Biochemist: The target is a response regulatory domain-containing protein: MTRVKPFVAVVDDDTSVNRAIRRLLRSIGVAADRFGTGDELLETMRSIPSYRPACVILDVQTPVSNGLEVQKGLADYGVPVIFTTAHEGVVERDRALAAGAIAYIRRPFDDELFIKAVRAAIDLVPRE

The starting binder is: DRIFDRLMENPGMVVRLIMSGELDEEIRRRFRERLAAKIRDMDPAEFLDMLEDMIADELEELEEFLREEGLEEKLRILEEYRRSQ

Here is the predicted structure of the unmutated complex.
């Protein structure tokens, strides 16, 4: 039986933010892959069917496709999404959660709270 | 083939894909050959920079890969790197 180790994809075109999130995930032993846009992630998943992140950390404002479009694409794969944002927007938060996002988290965030959300998302992914 | 170059933005991903056994065997073989060639051509500083982005589990898989491919210089560097961690 082949064991699948969970990993997380981080989608943010701000390289400093992306690295900071990945560093936090790596500090708890979670592999973290970087993507500058949601389209890059979706193309990778399409091209390599076995590439399935356990969850995706997604910046609300991605320059090529908006975050809700990316979320829809990820929903087709059954991949949970955690949104991050520099801005507090009640309407955007409510829409993301209604569309199925696991969490919507403003930066800077509490590391412990972020890690809890990631662990919860990883636990939602079925294992076969 | 062009997908491999893009994936190397995440070297840990490439190692995980190769070592997981979940890739189609033909694709896995091609990725192994290309990764081995790329690592062989890295100078030590480039190789060490690559290691900084990998977690302990990925470094362990990379060590197994290097051993299987006979990349002795890089294996020695990786073993020393892991010892210092």
């Amino acid at each position: 039986m082949t064991r699948v180790k969970p990993f997380v994809a981080v989608v943010d075109d701000d390289t400093s933010v992306n690295r900071a999130i990945r560093r936090l995930l790596r500090s708890i032993g979670v592999a973290a892959d970087r993507f500058g846009t949601g389209d890059e992630l979706l193309e990778t998943m399409r091209s390599i069917p076995s590439y399935r992140p356990a969850c995706v950390i997604l910046d609300v404002q991605t320059p090529v496709s908006n975050g809700l479009e990316v979320q829809k694409g990820l929903a087709d794969y059954g991949v949970p999404v955690i949104f991050t944002t520099a801005h507090e927007g009640v309407v955007e938060r409510d829409r993301a959660l209604a569309a199925g996002a696991i969490a919507y988290i403003r930066r800077p965030f509490d590391d412990e709270l972020f890690i809890k959300a990631v662990r919860a998302a990883i636990d939602l992914v079925p294992r076969e | 083939d062009r997908i491999f170059d893009r994936l190397m933005e995440n070297p840990g991903m490439v190692v995980r894909l190769i070592m997981s056994g979940e890739l189609d065997e033909e694709i896995r073989r091609r990725f192994r050959e290309r990764l081995a060639a790329k690592i062989r051509d890295m100078d030590p500083a480039e190789f060490l920079d690559m290691l900084e982005d990998m977690i302990a589990d990925e470094l362990e898989e990379l060590e197994e890969f290097l051993r299987e491919e006979g990349l002795e210089e890089k294996l020695r560097i990786l073993e020393e790197y892991r010892r210092s961690q």

Structural biologist: All structures and outcomes here are computed predictions, with no confirmation by experiment.

Biochemist: What does M13F/P44E/I55D do to the binder?

Structural biologist: It scores far below the start, with no reliable pose. Binder Met13 originally rests against target Asp33, Phe35 and Tyr51, and binder loop residue Ile55 against target Arg26, Val30 and Ala31. A rigid ring and a charge may disrupt that packing.

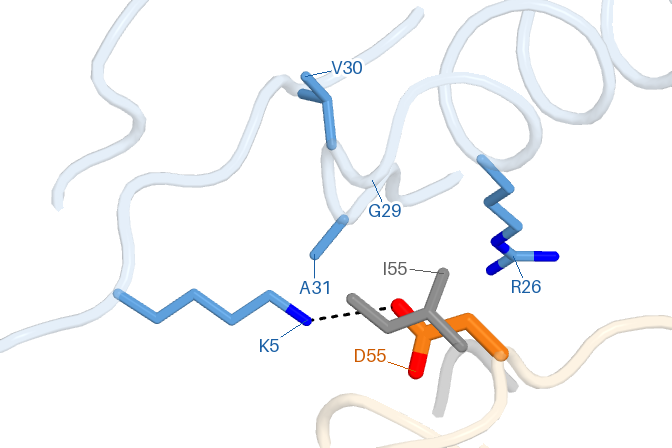
I55D near target Arg26, Val30 and Ala31, with the old side chain gray, the new orange and target residues blue. The close-ups each come from a single predicted structure, whose polar contacts are dashed; the discussion ignores those that don't recur across predictions.

Biochemist: And N10E/D53F/E58Y?

Structural biologist: The modelled interaction gets weaker. Binder Glu10 forms a salt bridge with target Arg34 but loses asparagine's hydrogen bond to its backbone. Binder Phe53 lies against target Arg19, Arg22 and Arg23, giving up a salt bridge to Arg26. Those polar losses may outweigh the gains.

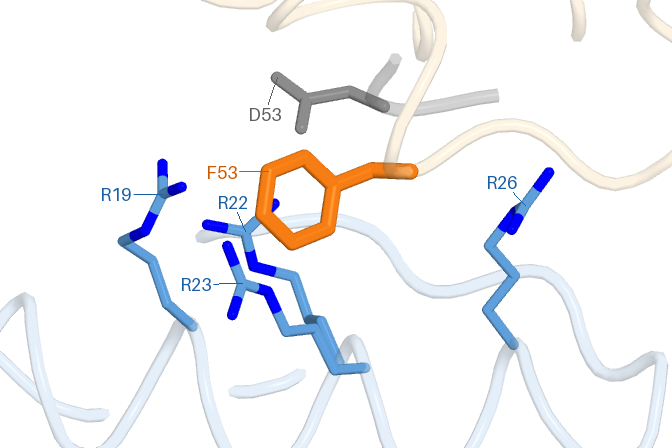
D53F with target Arg19, Arg22, Arg23 and Arg26.

Biochemist: How does R6E/E22I/E58R fare?

Structural biologist: It underperforms badly in silico and cannot be placed confidently. Arg6, in the binder's first helix, pairs with target Glu43, so reversing its charge could introduce repulsion.

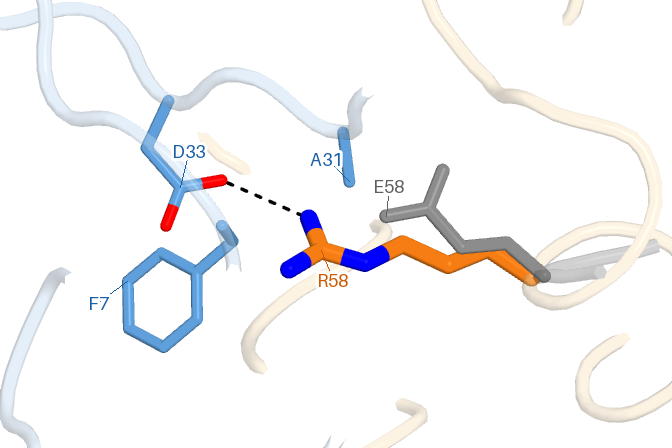
E58R beside target Phe7, Ala31 and Asp33.

Biochemist: What about I3Y/R16L/D57E?

Structural biologist: This candidate scores far below the start, and its pose is uncertain. Arg16, in the binder's second helix, touches target Phe7 and Ala31 and forms a salt bridge with Asp33. Leucine cannot supply that charge.

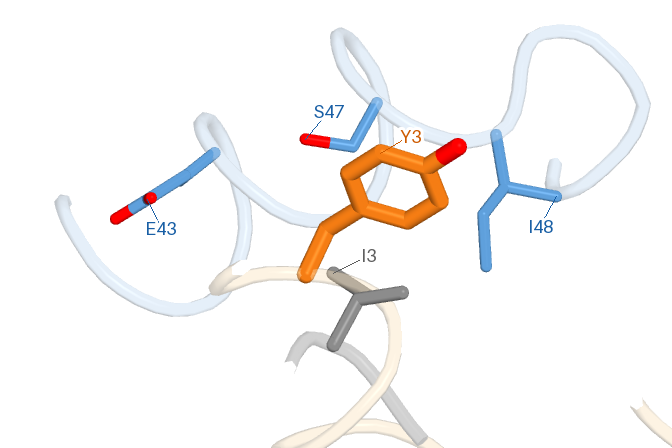
I3Y overlaid on the earlier pose, near target Glu43, Ser47 and Ile48.

Biochemist: And N10R/R16Y/I55L?

Structural biologist: The modelled interaction gets much weaker, leaving no dependable structure. All three swaps alter binder residues that touch the target, including both Asn10 and Arg16 at target Asp33, so the blame cannot be assigned.

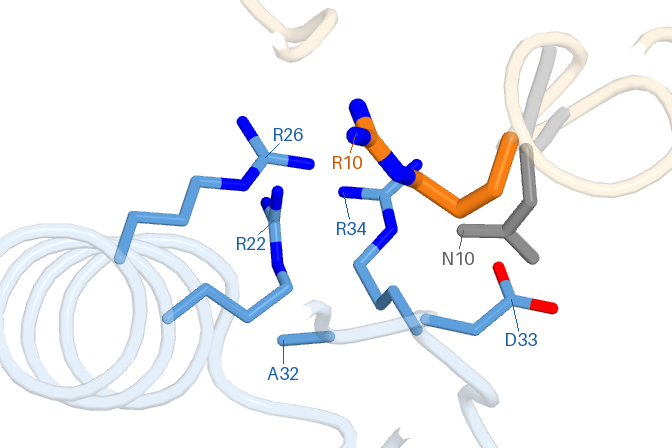
N10R near target Asp33 and Arg34.

Biochemist: What happens with L17V/E22L/D57P?

Structural biologist: It scores below the start. Binder Leu22 settles against target Ser50, but the shorter Val17 no longer reaches target Ile48, and Pro57 loses aspartate's salt bridge to target Lys5. Binder Glu9 also approaches the like-charged target Glu40.

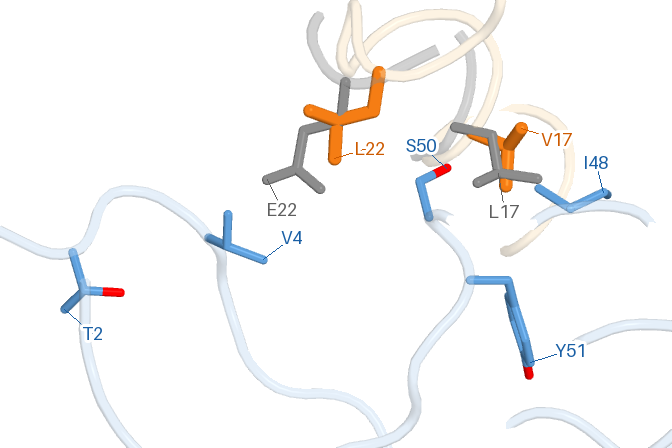
E22L and L17V with target Ile48, Ser50 and Tyr51.

Biochemist: How about R6V/E9D/E52W?

Structural biologist: It underperforms heavily in silico, without a trustworthy pose. Valine cannot keep binder Arg6's salt bridge to target Glu43, while the other two positions had little contact to lose. The cause remains unclear.

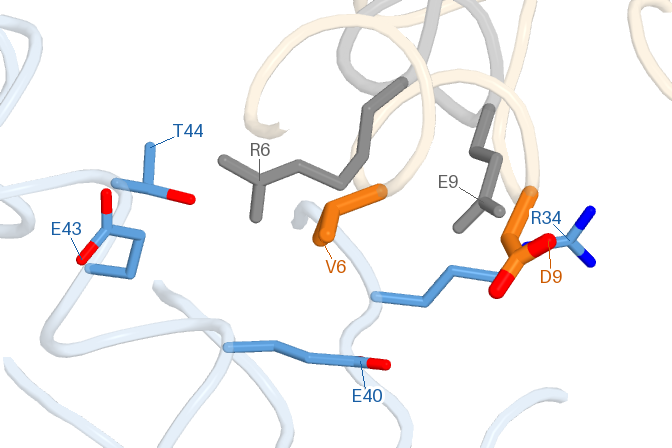
R6V and E9D near target Arg34, Glu40 and Glu43.

Biochemist: And M13P/R16D/E52S?

Structural biologist: That candidate scores far below the start, with its placement unresolved. Proline may distort the binder's second helix, and Asp16 would put an acid beside target Asp33, where arginine offered an opposite charge.

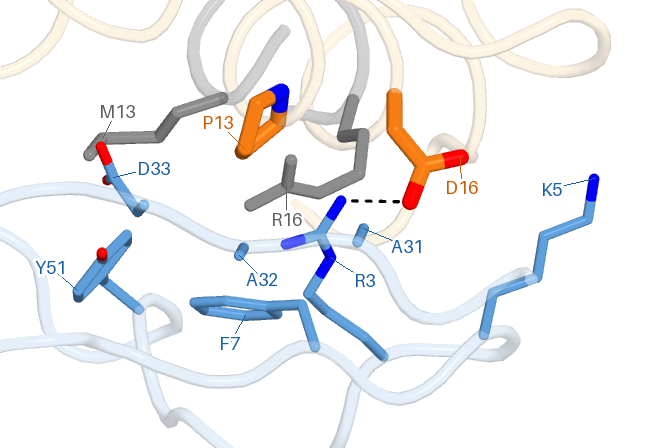
M13P and R16D with target Phe7, Asp33 and Tyr51.

Biochemist: What does E9D/R16E/I55L give?

Structural biologist: A much weaker modelled interaction, and no reliable geometry. Binder position 16 again turns acidic beside target Asp33. Leucine keeps binder position 55 hydrophobic, though its different branching may fit less well.

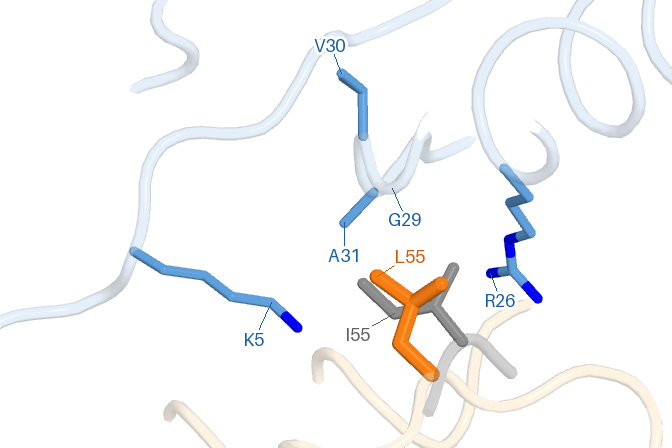
I55L beside target Arg26, Val30 and Ala31.

Biochemist: What about I3F/D53E/D57N?

Structural biologist: It scores far above the start and becomes the best design so far. Binder Phe3 sits against target Ser47 and Ile48, which isoleucine only grazed. Binder Glu53 pairs with both Arg22 and Arg26 on a target helix, whereas the shorter aspartate reached only Arg26, and it adds a backbone hydrogen bond with Arg26. Binder Asn57 touches target Lys5 without the former salt bridge. Extra bulk and reach plausibly help, but no swap is isolated. All three carry forward.

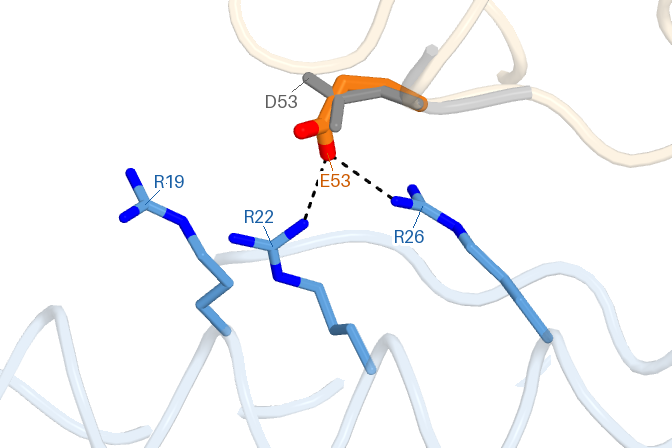
D53E with target Arg19, Arg22 and Arg26.

Biochemist: On that background, how does N10E/I55E/N57T do?

Structural biologist: It greatly underperforms the best design so far in silico, and its pose is doubtful. Acids replace binder Asn10, next to target Asp33, and binder Ile55, against target Gly29, Val30 and Ala31. Repulsion and a buried charge are possible costs.

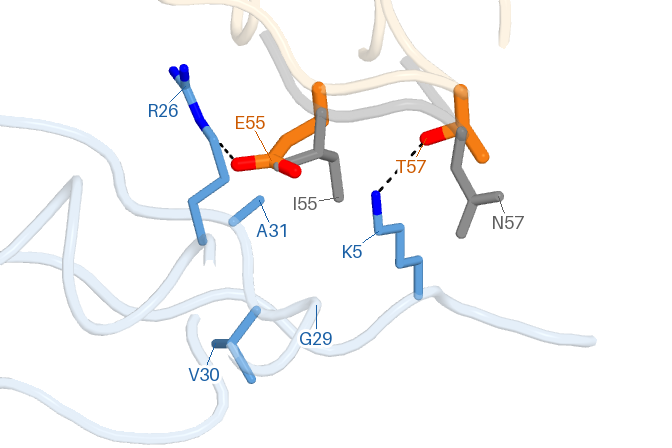
I55E and N57T near target Lys5, Arg26 and Ala31.

Biochemist: And R6I/L17F/E53D?

Structural biologist: The modelled interaction gets weaker. Binder Ile6 trades the salt bridge with target Glu43 for contact with Phe35 and Glu40. Binder Phe17 extends beyond target Ile48 to Phe7, Ser50 and Tyr51. Binder Asp53 pairs with target Arg19, Arg22 and Arg23 but leaves Arg26. With so much gained, the contacts do not readily explain the decline.

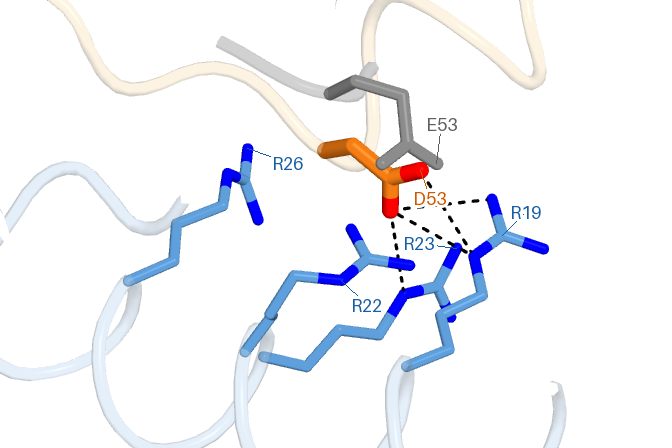
E53D among target Arg19, Arg22, Arg23 and Arg26.

Biochemist: How does R6M/E22K/I55V fare?

Structural biologist: It outperforms the best design so far in silico, and all three swaps are kept. Binder Met6 lies against target Phe35 and Glu40 instead of pairing with Glu43. Binder Lys22 still touches target Ser50, and Val55 keeps target Arg26, Gly29 and Ala31 but drops Val30. Target Ile48 exchanges binder Leu7 for Phe31, and binder Phe3 reaches target Glu43. Binder Glu53 now leans on target Arg26 without that salt bridge. Flexible methionine may suit the aromatic surface, though the credit cannot be divided.

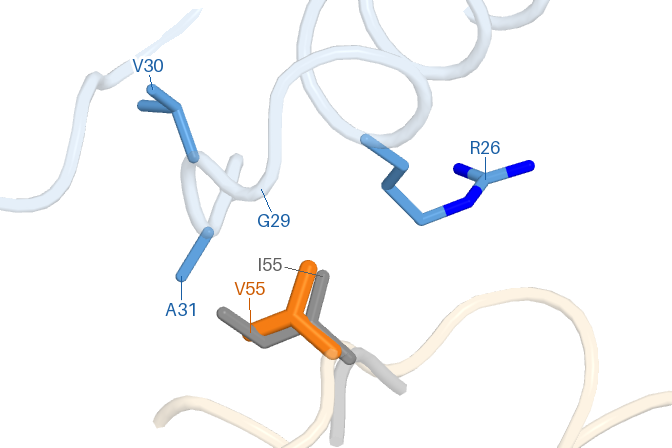
I55V with target Arg26, Gly29, Val30 and Ala31.

Biochemist: From there, what does R16Q/E52Q/E53I do?

Structural biologist: It scores far below the new best. Binder Gln16 loses arginine's contacts with target Phe7 and Asp33, and binder Ile53 touches target Arg22 without pairing charges. Binder Gln52 retains the backbone hydrogen bond to target Arg26. New hydrogen bonds elsewhere apparently cannot replace the salt bridges.

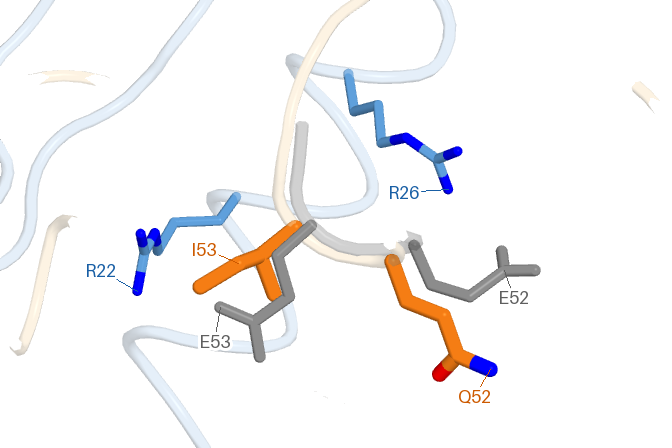
E53I and E52Q beside target Arg22 and Arg26.

Biochemist: And L7Y/R16K/E58L?

Structural biologist: The modelled interaction gets far weaker, with no credible pose. Tyrosine may crowd target Thr44, which binder Leu7 touches. Lysine preserves the charge at binder position 16 but lacks arginine's flat, multiply hydrogen-bonding tip, which may matter at target Asp33.

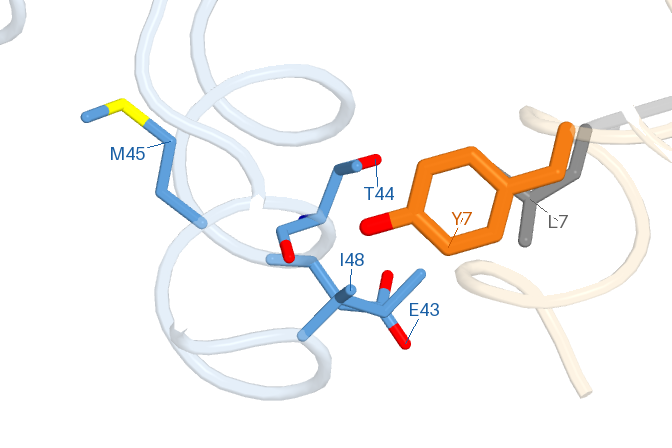
L7Y overlaid on the earlier pose, near target Thr44 and Ile48.

Biochemist: What about L7F/L17I/N57Y?

Structural biologist: This candidate underperforms in silico. Binder Phe7 gains target Ile48, binder Ile17 keeps it, and binder Tyr57 adds target Ala31. However, binder Phe3 loses target Glu43, Thr44 and Ile48, suggesting that the neighboring rings compete for one surface.

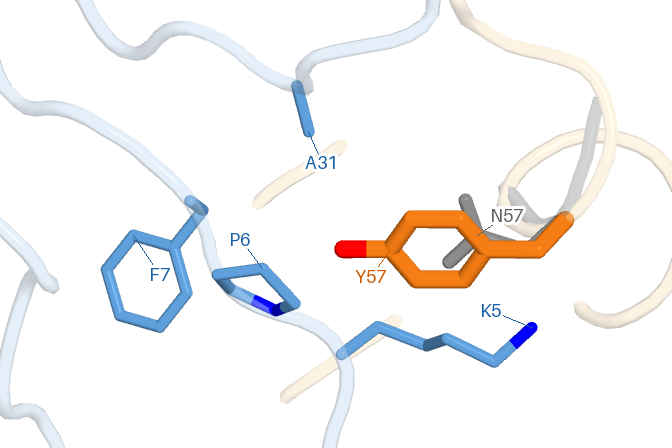
N57Y with target Lys5, Phe7 and Ala31.

Biochemist: How about E9I/N10D/E53A?

Structural biologist: It scores far below the best design so far and has no dependable placement. Binder Asp10 would bring negative charge toward target Asp33, while alanine cannot maintain binder Glu53's salt bridge to target Arg22.

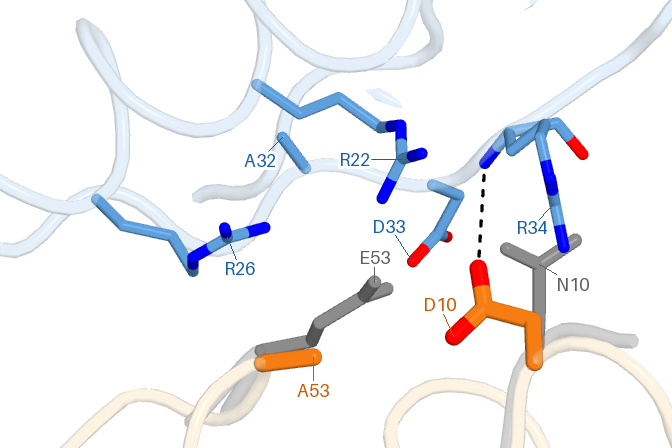
N10D and E53A near target Arg22, Arg26, Asp33 and Arg34.

Biochemist: And E9D/N10Y/M54V?

Structural biologist: The modelled interaction gets much weaker. Binder Tyr10 hydrogen-bonds to target Glu40 and the Gly36 backbone, abandoning asparagine's bond to the Arg34 backbone, although binder Asp9 gains a backbone hydrogen bond with that arginine. Binder Val54 makes no lasting contact. Binder Met6, Leu17 and Glu53 lose their packing against target Phe35, Ile48 and Arg26, respectively, so the large ring may shift the interface.

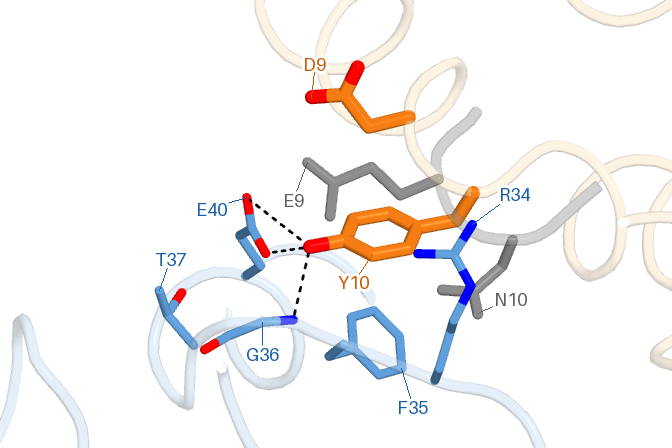
N10Y and E9D near target Arg34, Gly36 and Glu40, with the old binder overlaid on the new pose.

Biochemist: What does M13E/L17A/E53Q do?

Structural biologist: It underperforms severely in silico, and the pose is unreliable. Binder Glu13 would put an acid against target Asp33 and Phe35, binder Ala17 probably falls short of target Ile48, and binder Gln53 lacks the charge that paired with target Arg22.

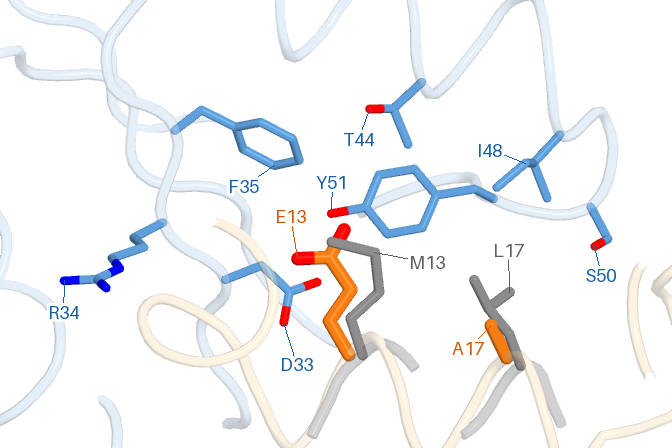
M13E and L17A overlaid on the earlier pose, near target Asp33, Phe35, Ile48 and Tyr51.

Biochemist: Which design is best overall?

Structural biologist: The one carrying I3F/R6M/E22K/D53E/I55V/D57N, which scores far above the start and has a confidently predicted interface: DRFFDMLMENPGMVVRLIMSGKLDEEIRRRFRERLAAKIRDMDPAEFLDMLEEMVANELEELEEFLREEGLEEKLRILEEYRRSQ

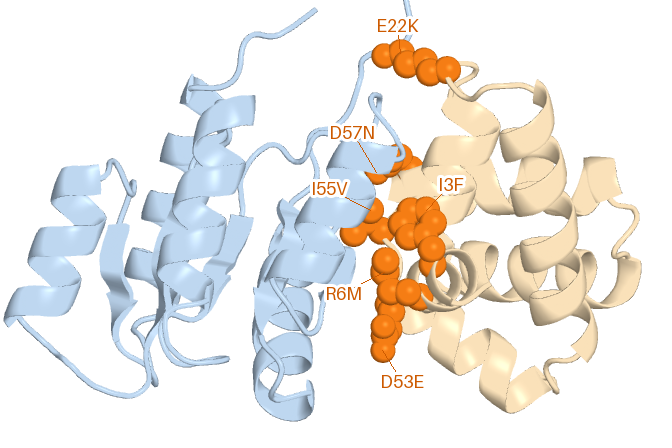
The final complex, with the target pale blue, the binder pale orange and side chains changed from the start as orange spheres.

Biochemist: What does this target want from a binder?

Structural biologist: The predictions favor keeping binder Asn10, Met13 and Arg16 around the target strand from Asp33 to Phe35. They supply a small neutral partner for the backbone, a flexible hydrophobe and a salt bridge. Every candidate changing one of them scores lower, though always alongside other swaps.

They also favor hydrophobic cover for target Phe35, Thr44 and Ile48, provided by binder Phe3, Met6, Leu7, Leu17 and Phe31. Glutamate at binder position 53 suits target Arg22 and Arg26, valine or isoleucine at 55 suits target Gly29 and Ala31, and neutral asparagine at 57 is accommodated beside target Lys5.

They argue against new acids at binder positions 10, 13, 16 and 55, removing the charge at 53, and shortening Leu17. Rings at 7, 10 or 17 also warrant caution, since they can add contacts while the modelled interaction as a whole gets weaker.